Biochemist: The target is a DUF4429 domain-containing protein from Bacillus.

Target sequence: MMKEFKAYNGTMIIDEEKITIKPSKIMGMGKRVMDIYFEDIKKIQFEKPKLLTNGYIRFELVSKSGTRRTKFEVTQEENAVFFKKKQMKSMEEAKALIESHL

Starting minibinder: SEENAGLTPEEREEKFTRDMKETVVLAKGLLRKLAAEKPSKYLRRLWKQVLKIERMLKKPNPDVKATEKIAKKVVKKLAKLQPLFDDFPDEDLD

This is the structural model for those sequences.
Amino acid sequence: MMKEFKAYNGTMIIDEEKITIKPSKIMGMGKRVMDIYFEDIKKIQFEKPKLLTNGYIRFELVSKSGTRRTKFEVTQEENAVFFKKKQMKSMEEAKALIESHL
Amino acid sequence: SEENAGLTPEEREEKFTRDMKETVVLAKGLLRKLAAEKPSKYLRRLWKQVLKIERMLKKPNPDVKATEKIAKKVVKKLAKLQPLFDDFPDEDLD
């Protein structure tokens, strides 16, 4: 069973084994499609949107853990998506679904 | 939002001002990085607009409404450069 969660610069597609992050054509230009298997996730970082800035969900991977990231560095990563205030409920649902597989 | 529940009008305005100040810091960081890589007249104009917002926020009695209006316009332009910034803040009316 597959569920899609549209964000600002990409879409998360969540199935039984993994998350696929598909960059949007406009806001995600230059990024590649990325598959993230649940077994490879060390933790989920979730930042709520503010007045003028978007929120994000970022997947810290076991293979690449331990490096602190600024918000600008997160925008360059293929293992994260940014989302708008309107999408907050949808992103919380996506986070909960992913957490149920961990 | 849940974080605004139970806030007085003054507390909401303070939070709003704090979010705008944080946005200024992030915008300055972005524009410094981009200008160091490839300077342009466009980046220079954006920098001046961000400095204007910063000056408006530092006044003794800042006009929060006027500052927000300008900040939203500048942030729309920044959103085309970086997904950190919200590209349609004006459309999120209550």

Structural biologist: All structures and effects on binding here are computed predictions, untested by experiment.

Biochemist: The first trial is F85P. Binder loop residue F85 rests against target T53, and its backbone hydrogen-bonds to target N54. Would binding be better or worse?

Structural biologist: Worse, the prediction says, with no reliable bound arrangement. Proline removes the aromatic ring and restricts the backbone, either of which might unsettle this loop.

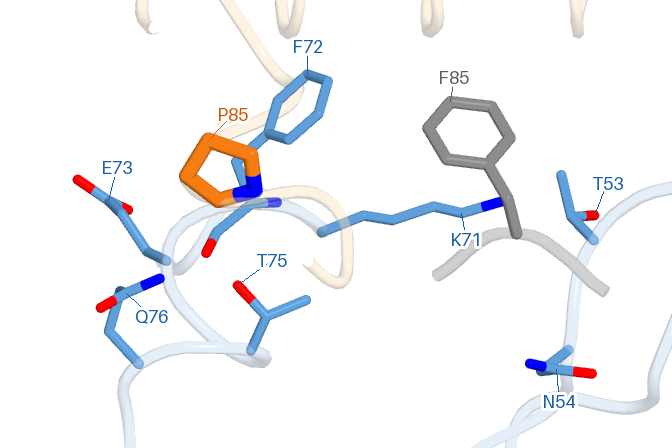
F85P overlaid on the baseline pose near target T53 and N54, with the old side chain gray, the new one orange and target residues blue. The close-ups each come from a single predicted structure, whose polar contacts are dashed; only those that persist from model to model count as bonds in the text.

Biochemist: Binder L51 makes no lasting target contact, while binder V75 touches target L52. Is binding impaired by L51K + V75L?

Structural biologist: Yes, it's predicted to be impaired, and the binder's placement becomes uncertain. Lysine might disturb the second helix, or leucine might crowd target L52; I can't separate the two.

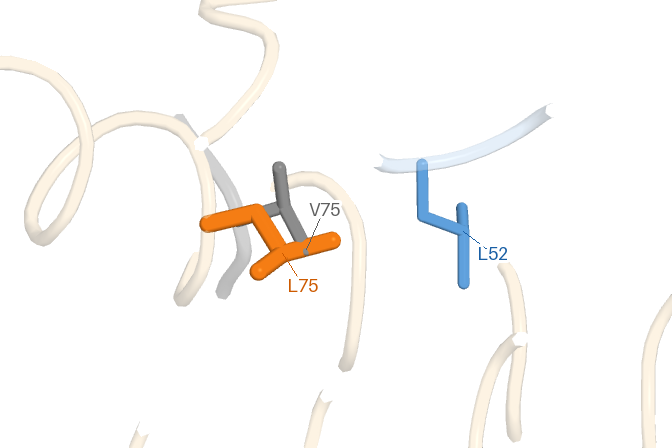
V75L beside target L52.

Biochemist: Binder L26 leans on target F72, and binder F85 on target T53. Can you tell me whether L26E + F85G damages the interface?

Structural biologist: Yes, binding likely suffers, and no convincing complex is modeled. A charge beside an aromatic ring or a floppier loop could be responsible.

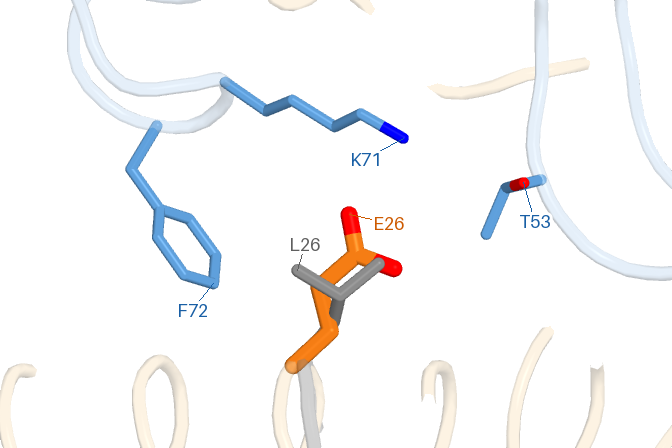
L26E overlaid on the baseline pose near target K71 and F72.

Biochemist: I'm curious whether L26V alone, at that same contact with target F72, holds the target more firmly than the baseline does.

Structural biologist: No, less firmly in the prediction, with no dependable pose. Valine branches close to the backbone and may suit the first helix poorly.

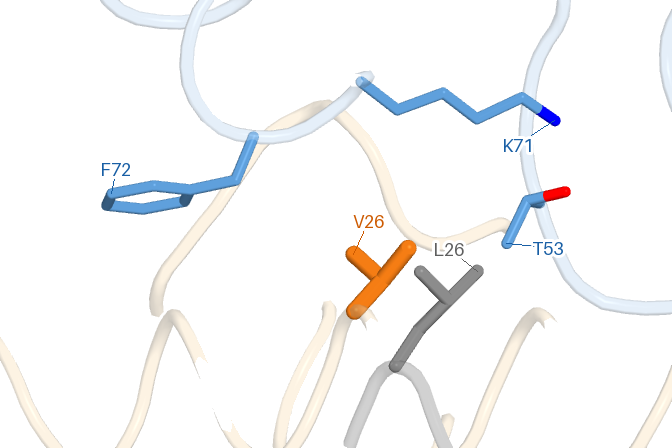
L26V near target T53, K71 and F72.

Biochemist: One helical turn along, binder L30 also touches target F72. Pick the word for binding with L30G: stronger or weaker?

Structural biologist: Weaker, as computed, and the docking is unresolved. Glycine removes a nonpolar side chain and probably loosens the helix.

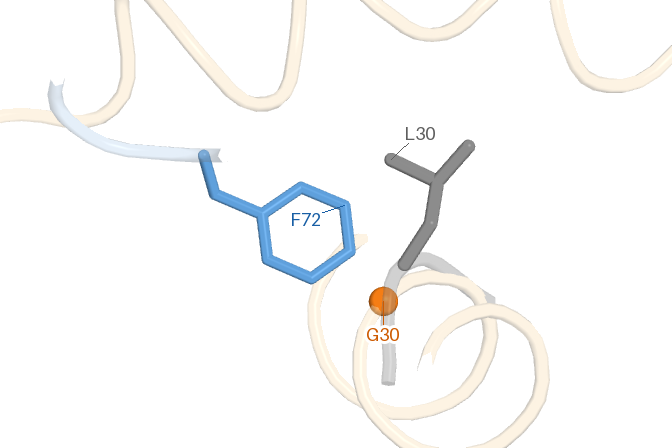
L30G overlaid on the baseline pose beside target F72.

Biochemist: Binder E68, in the third helix, only grazes target L51. Assess whether E68L damages binding.

Structural biologist: It doesn't; predicted binding improves greatly, making this the baseline. The leucine settles against target L51, whose hydrocarbon side chain presumably prefers a nonpolar neighbor to a carboxylate. The gain comes despite binder E22 approaching the similarly charged target E47.

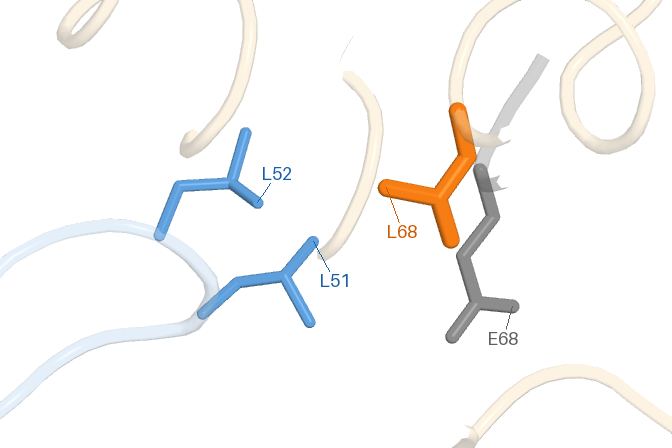
E68L beside target L51 and L52.

Biochemist: In this baseline, binder D19 touches target K50 and L51 and hydrogen-bonds to the latter's backbone, while binder L26 meets target K71. Would binding be better or worse after D19E + L26A?

Structural biologist: Better, by prediction, so both replacements carry forward. Binder E19 keeps those contacts, while A26 has no steady partner. Binder L84 gains packing against target T53 and Y56. Binder E22 leaves target E47 and stops packing against target K50, and binder L30 loses target F72. Reduced repulsion and a better-seated loop may help, but neither replacement can take sole credit.

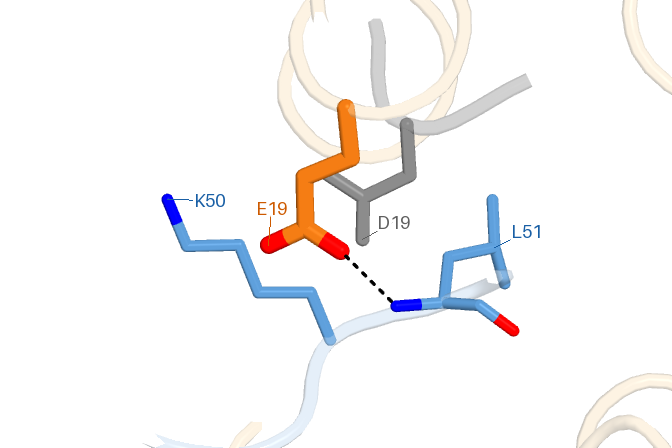
D19E beside target K50 and L51.

Biochemist: Binder E3 skims target K48 and P49, and binder F16 lies against target L51. Is binding impaired by E3K + F16I?

Structural biologist: Yes, modeled binding is impaired. Binder K3 finds no stable contact, while I16 still meets target L51. Isoleucine may cover that leucine less well, though the charge reversal could also matter.

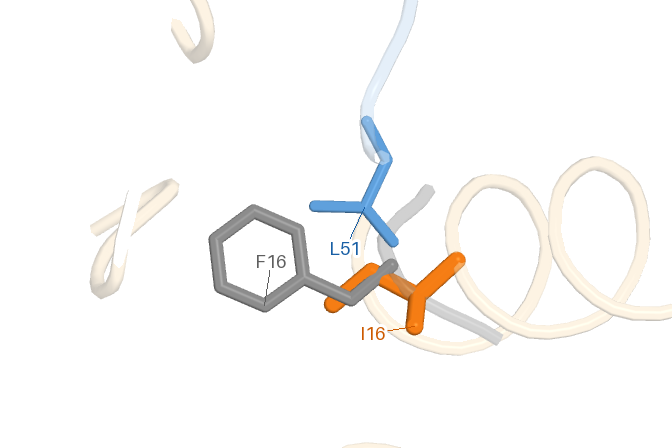
F16I beside target L51.

Biochemist: Binder L68 now contacts both target L51 and L52. Could you tell me whether L68T damages the interface?

Structural biologist: Yes, binding is expected to suffer. Threonine holds neither leucine, and new contacts from binder M20 to target L52 and binder L30 to target F72 don't compensate. Like glutamate, it seems too polar for this patch.

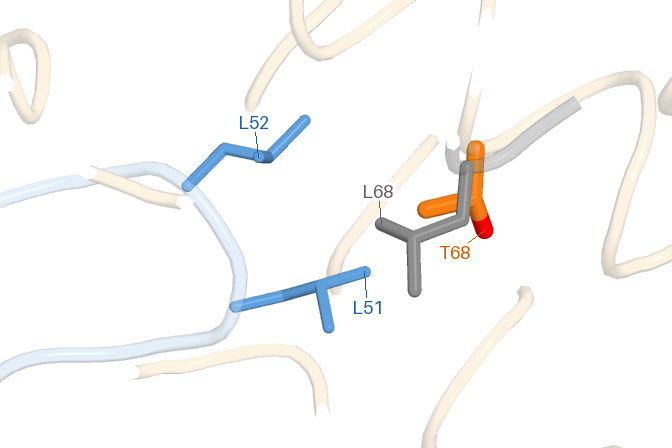
L68T near target L51 and L52.

Biochemist: Binder Q82 brushes target M29 and E77. Binder P83 nestles among target Y8, N9, M29 and F82, its backbone hydrogen-bonded to target N54. Does Q82S + P83V leave the target more firmly bound?

Structural biologist: No, far less firmly in the prediction, which gives no trustworthy pose. Losing proline's rigid, well-surrounded ring is a plausible cause, although serine may contribute.

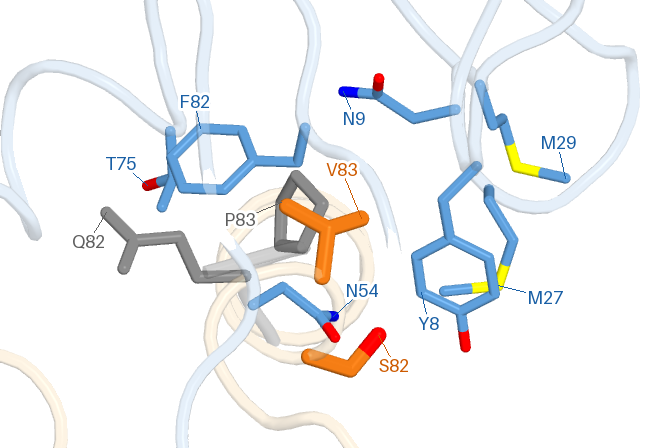
Q82S + P83V near target Y8, N9, M29 and F82.

Biochemist: Binder L84 touches target T53, Y56 and F82 and shares a backbone-to-backbone hydrogen bond with target N54. Which word fits binding with L84F: stronger or weaker?

Structural biologist: Neither; it's computed to be about equal, so the baseline stays. Phenylalanine keeps those interactions and adds target T75, but the extra bulk apparently buys little.

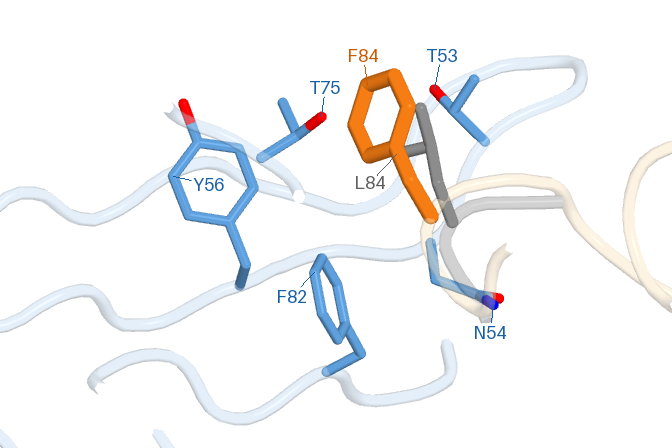
L84F among target T53, N54, Y56, T75 and F82.

Biochemist: Binder T23 sits against target L52, and binder F85 retains its backbone bond to target N54. Assess whether T23H + F85H damages binding.

Structural biologist: It does; predicted binding suffers badly, leaving no credible pose. Histidine might crowd target L52 or support the binder's loop less well than phenylalanine; the pair leaves that open.

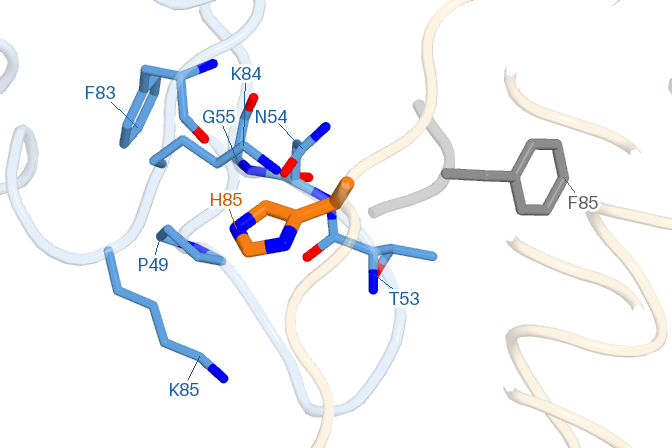
F85H overlaid on the baseline pose near target T53 and N54.

Biochemist: Binder L93, near the chain's end, hardly reaches target L51. Would binding be better or worse after L93E?

Structural biologist: Neither; it's expected to be similar, and the replacement isn't kept. Glutamate makes no regular contact, while binder M20 and F88 come against target L52. This tail position probably contributes little.

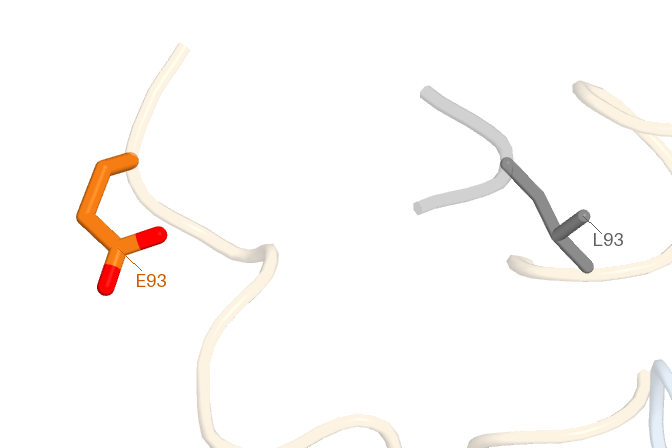
L93E with the baseline binder overlaid on the new pose and no target residue close enough to draw.

Biochemist: Back to binder L84, against target T53, Y56 and F82. Is binding impaired by L84S?

Structural biologist: No, predicted binding is preserved, though the baseline keeps leucine. Serine loses target T53 and Y56 but retains target F82 and the backbone bond to target N54. With leucine, phenylalanine and serine all comparable, the backbone seems to matter most here.

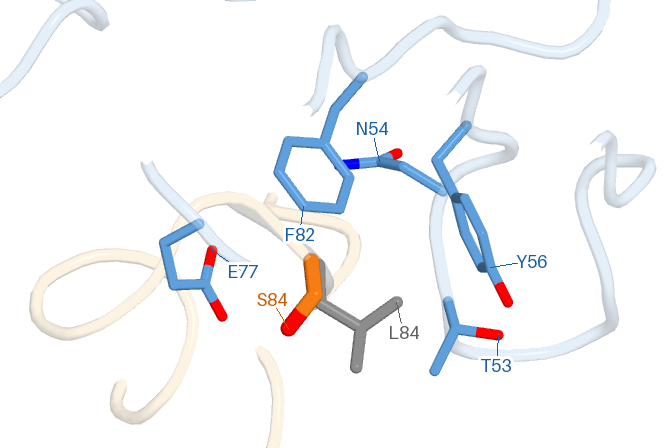
L84S near target T53, N54, Y56 and F82.

Biochemist: Binder A71 lightly touches target L52, and binder F85 bonds to target N54 through its backbone. Can you say whether A71W + F85I damages the interface?

Structural biologist: Yes, binding is predicted to suffer severely, with no well-defined complex. Tryptophan may be too large for that space. Every variant replacing binder F85 also fares worse, suggesting its ring supports the loop's shape, though only F85P changes it alone.

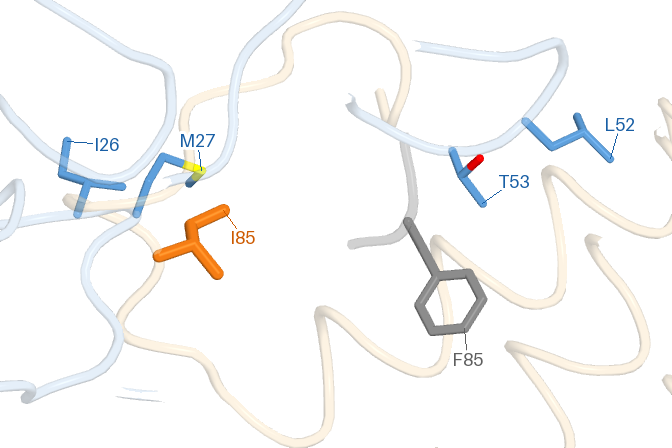
F85I overlaid on the baseline pose near target I26, M27, L52 and T53.

Biochemist: Binder Q82 has only glancing contact with target M29 and E77. I'd like your insight on whether Q82H holds the target more firmly than the baseline does.

Structural biologist: Yes, more firmly as modeled, and it joins the baseline. Histidine hydrogen-bonds to the backbone of target T75 and lies against target T75 and F82. Binder L30 also gains target T75. A flat ring with polar nitrogens probably suits a site offering both packing and a backbone partner.

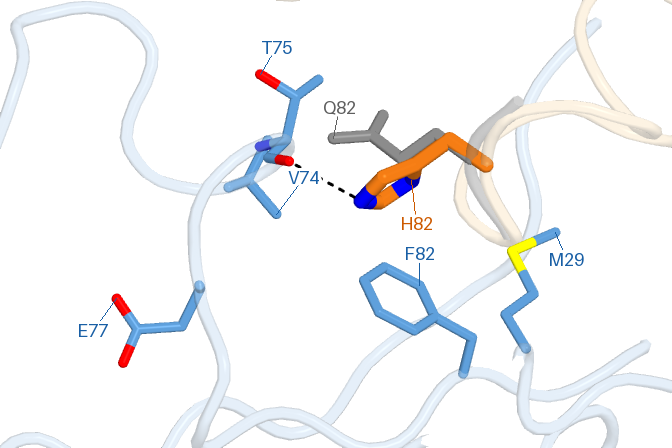
Q82H near target M29, T75, E77 and F82.

Biochemist: Binder K33 touches target Q76. Binder D87 rests against target Y8, hydrogen-bonds to it and forms a salt bridge with target K84. Pick the word for binding with K33N + D87N: stronger or weaker?

Structural biologist: Neither; about equal in the prediction, so the baseline stands. Binder N33 still touches target Q76, and binder N87 hydrogen-bonds to target Y8 and K84, perhaps offsetting the lost salt bridge and packing.

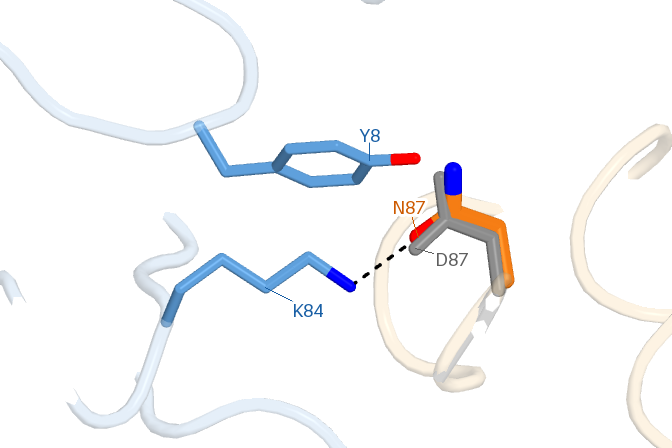
D87N beside target Y8 and K84.

Biochemist: Which design ranks best overall?

Structural biologist: The one carrying D19E + L26A + E68L + Q82H. It has a confidently modeled interface and is predicted to bind far better than the start.

Final sequence: SEENAGLTPEEREEKFTREMKETVVAAKGLLRKLAAEKPSKYLRRLWKQVLKIERMLKKPNPDVKATLKIAKKVVKKLAKLHPLFDDFPDEDLD

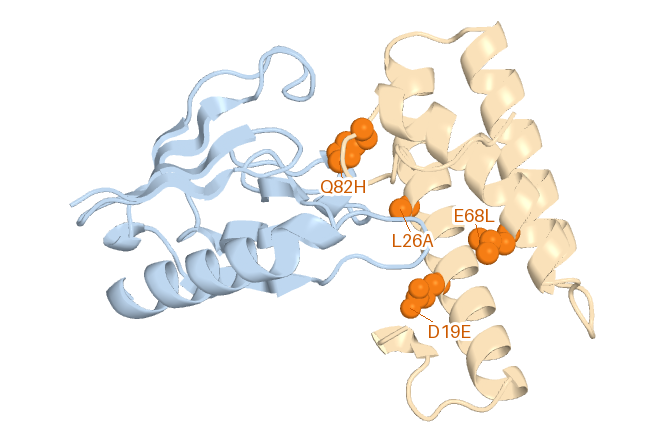
The whole final complex, with the target pale blue, the binder pale orange and side chains that differ from the start as orange spheres.

Biochemist: What does this target want from a binder?

Structural biologist: The predictions favor largely nonpolar cover for target L51 and L52. Leucine at binder position 68 is the clearest case, joined by binder F16, M20, T23, V75 and F88. Alongside them, binder E19 hydrogen-bonds to the backbone of target L51, and binder E22 pairs with target K50.

They also favor a loop whose backbone, from binder P83 through D86, hydrogen-bonds to target N54 and L52. Histidine suits binder position 82, and keeping binder P83 and F85 looks prudent. Binder D86 and D87 offer negative charge to target K84, although asparagine appears acceptable at 87. Binder position 84 tolerates both small and large side chains.

The predictions argue against glutamate or threonine at binder position 68 and, at least in the starting design, valine at 26, glycine at 30 and proline at 85. Extra bulk at binder positions 23, 71 and 75, around target L52, is also suspect, but that evidence comes only from paired replacements.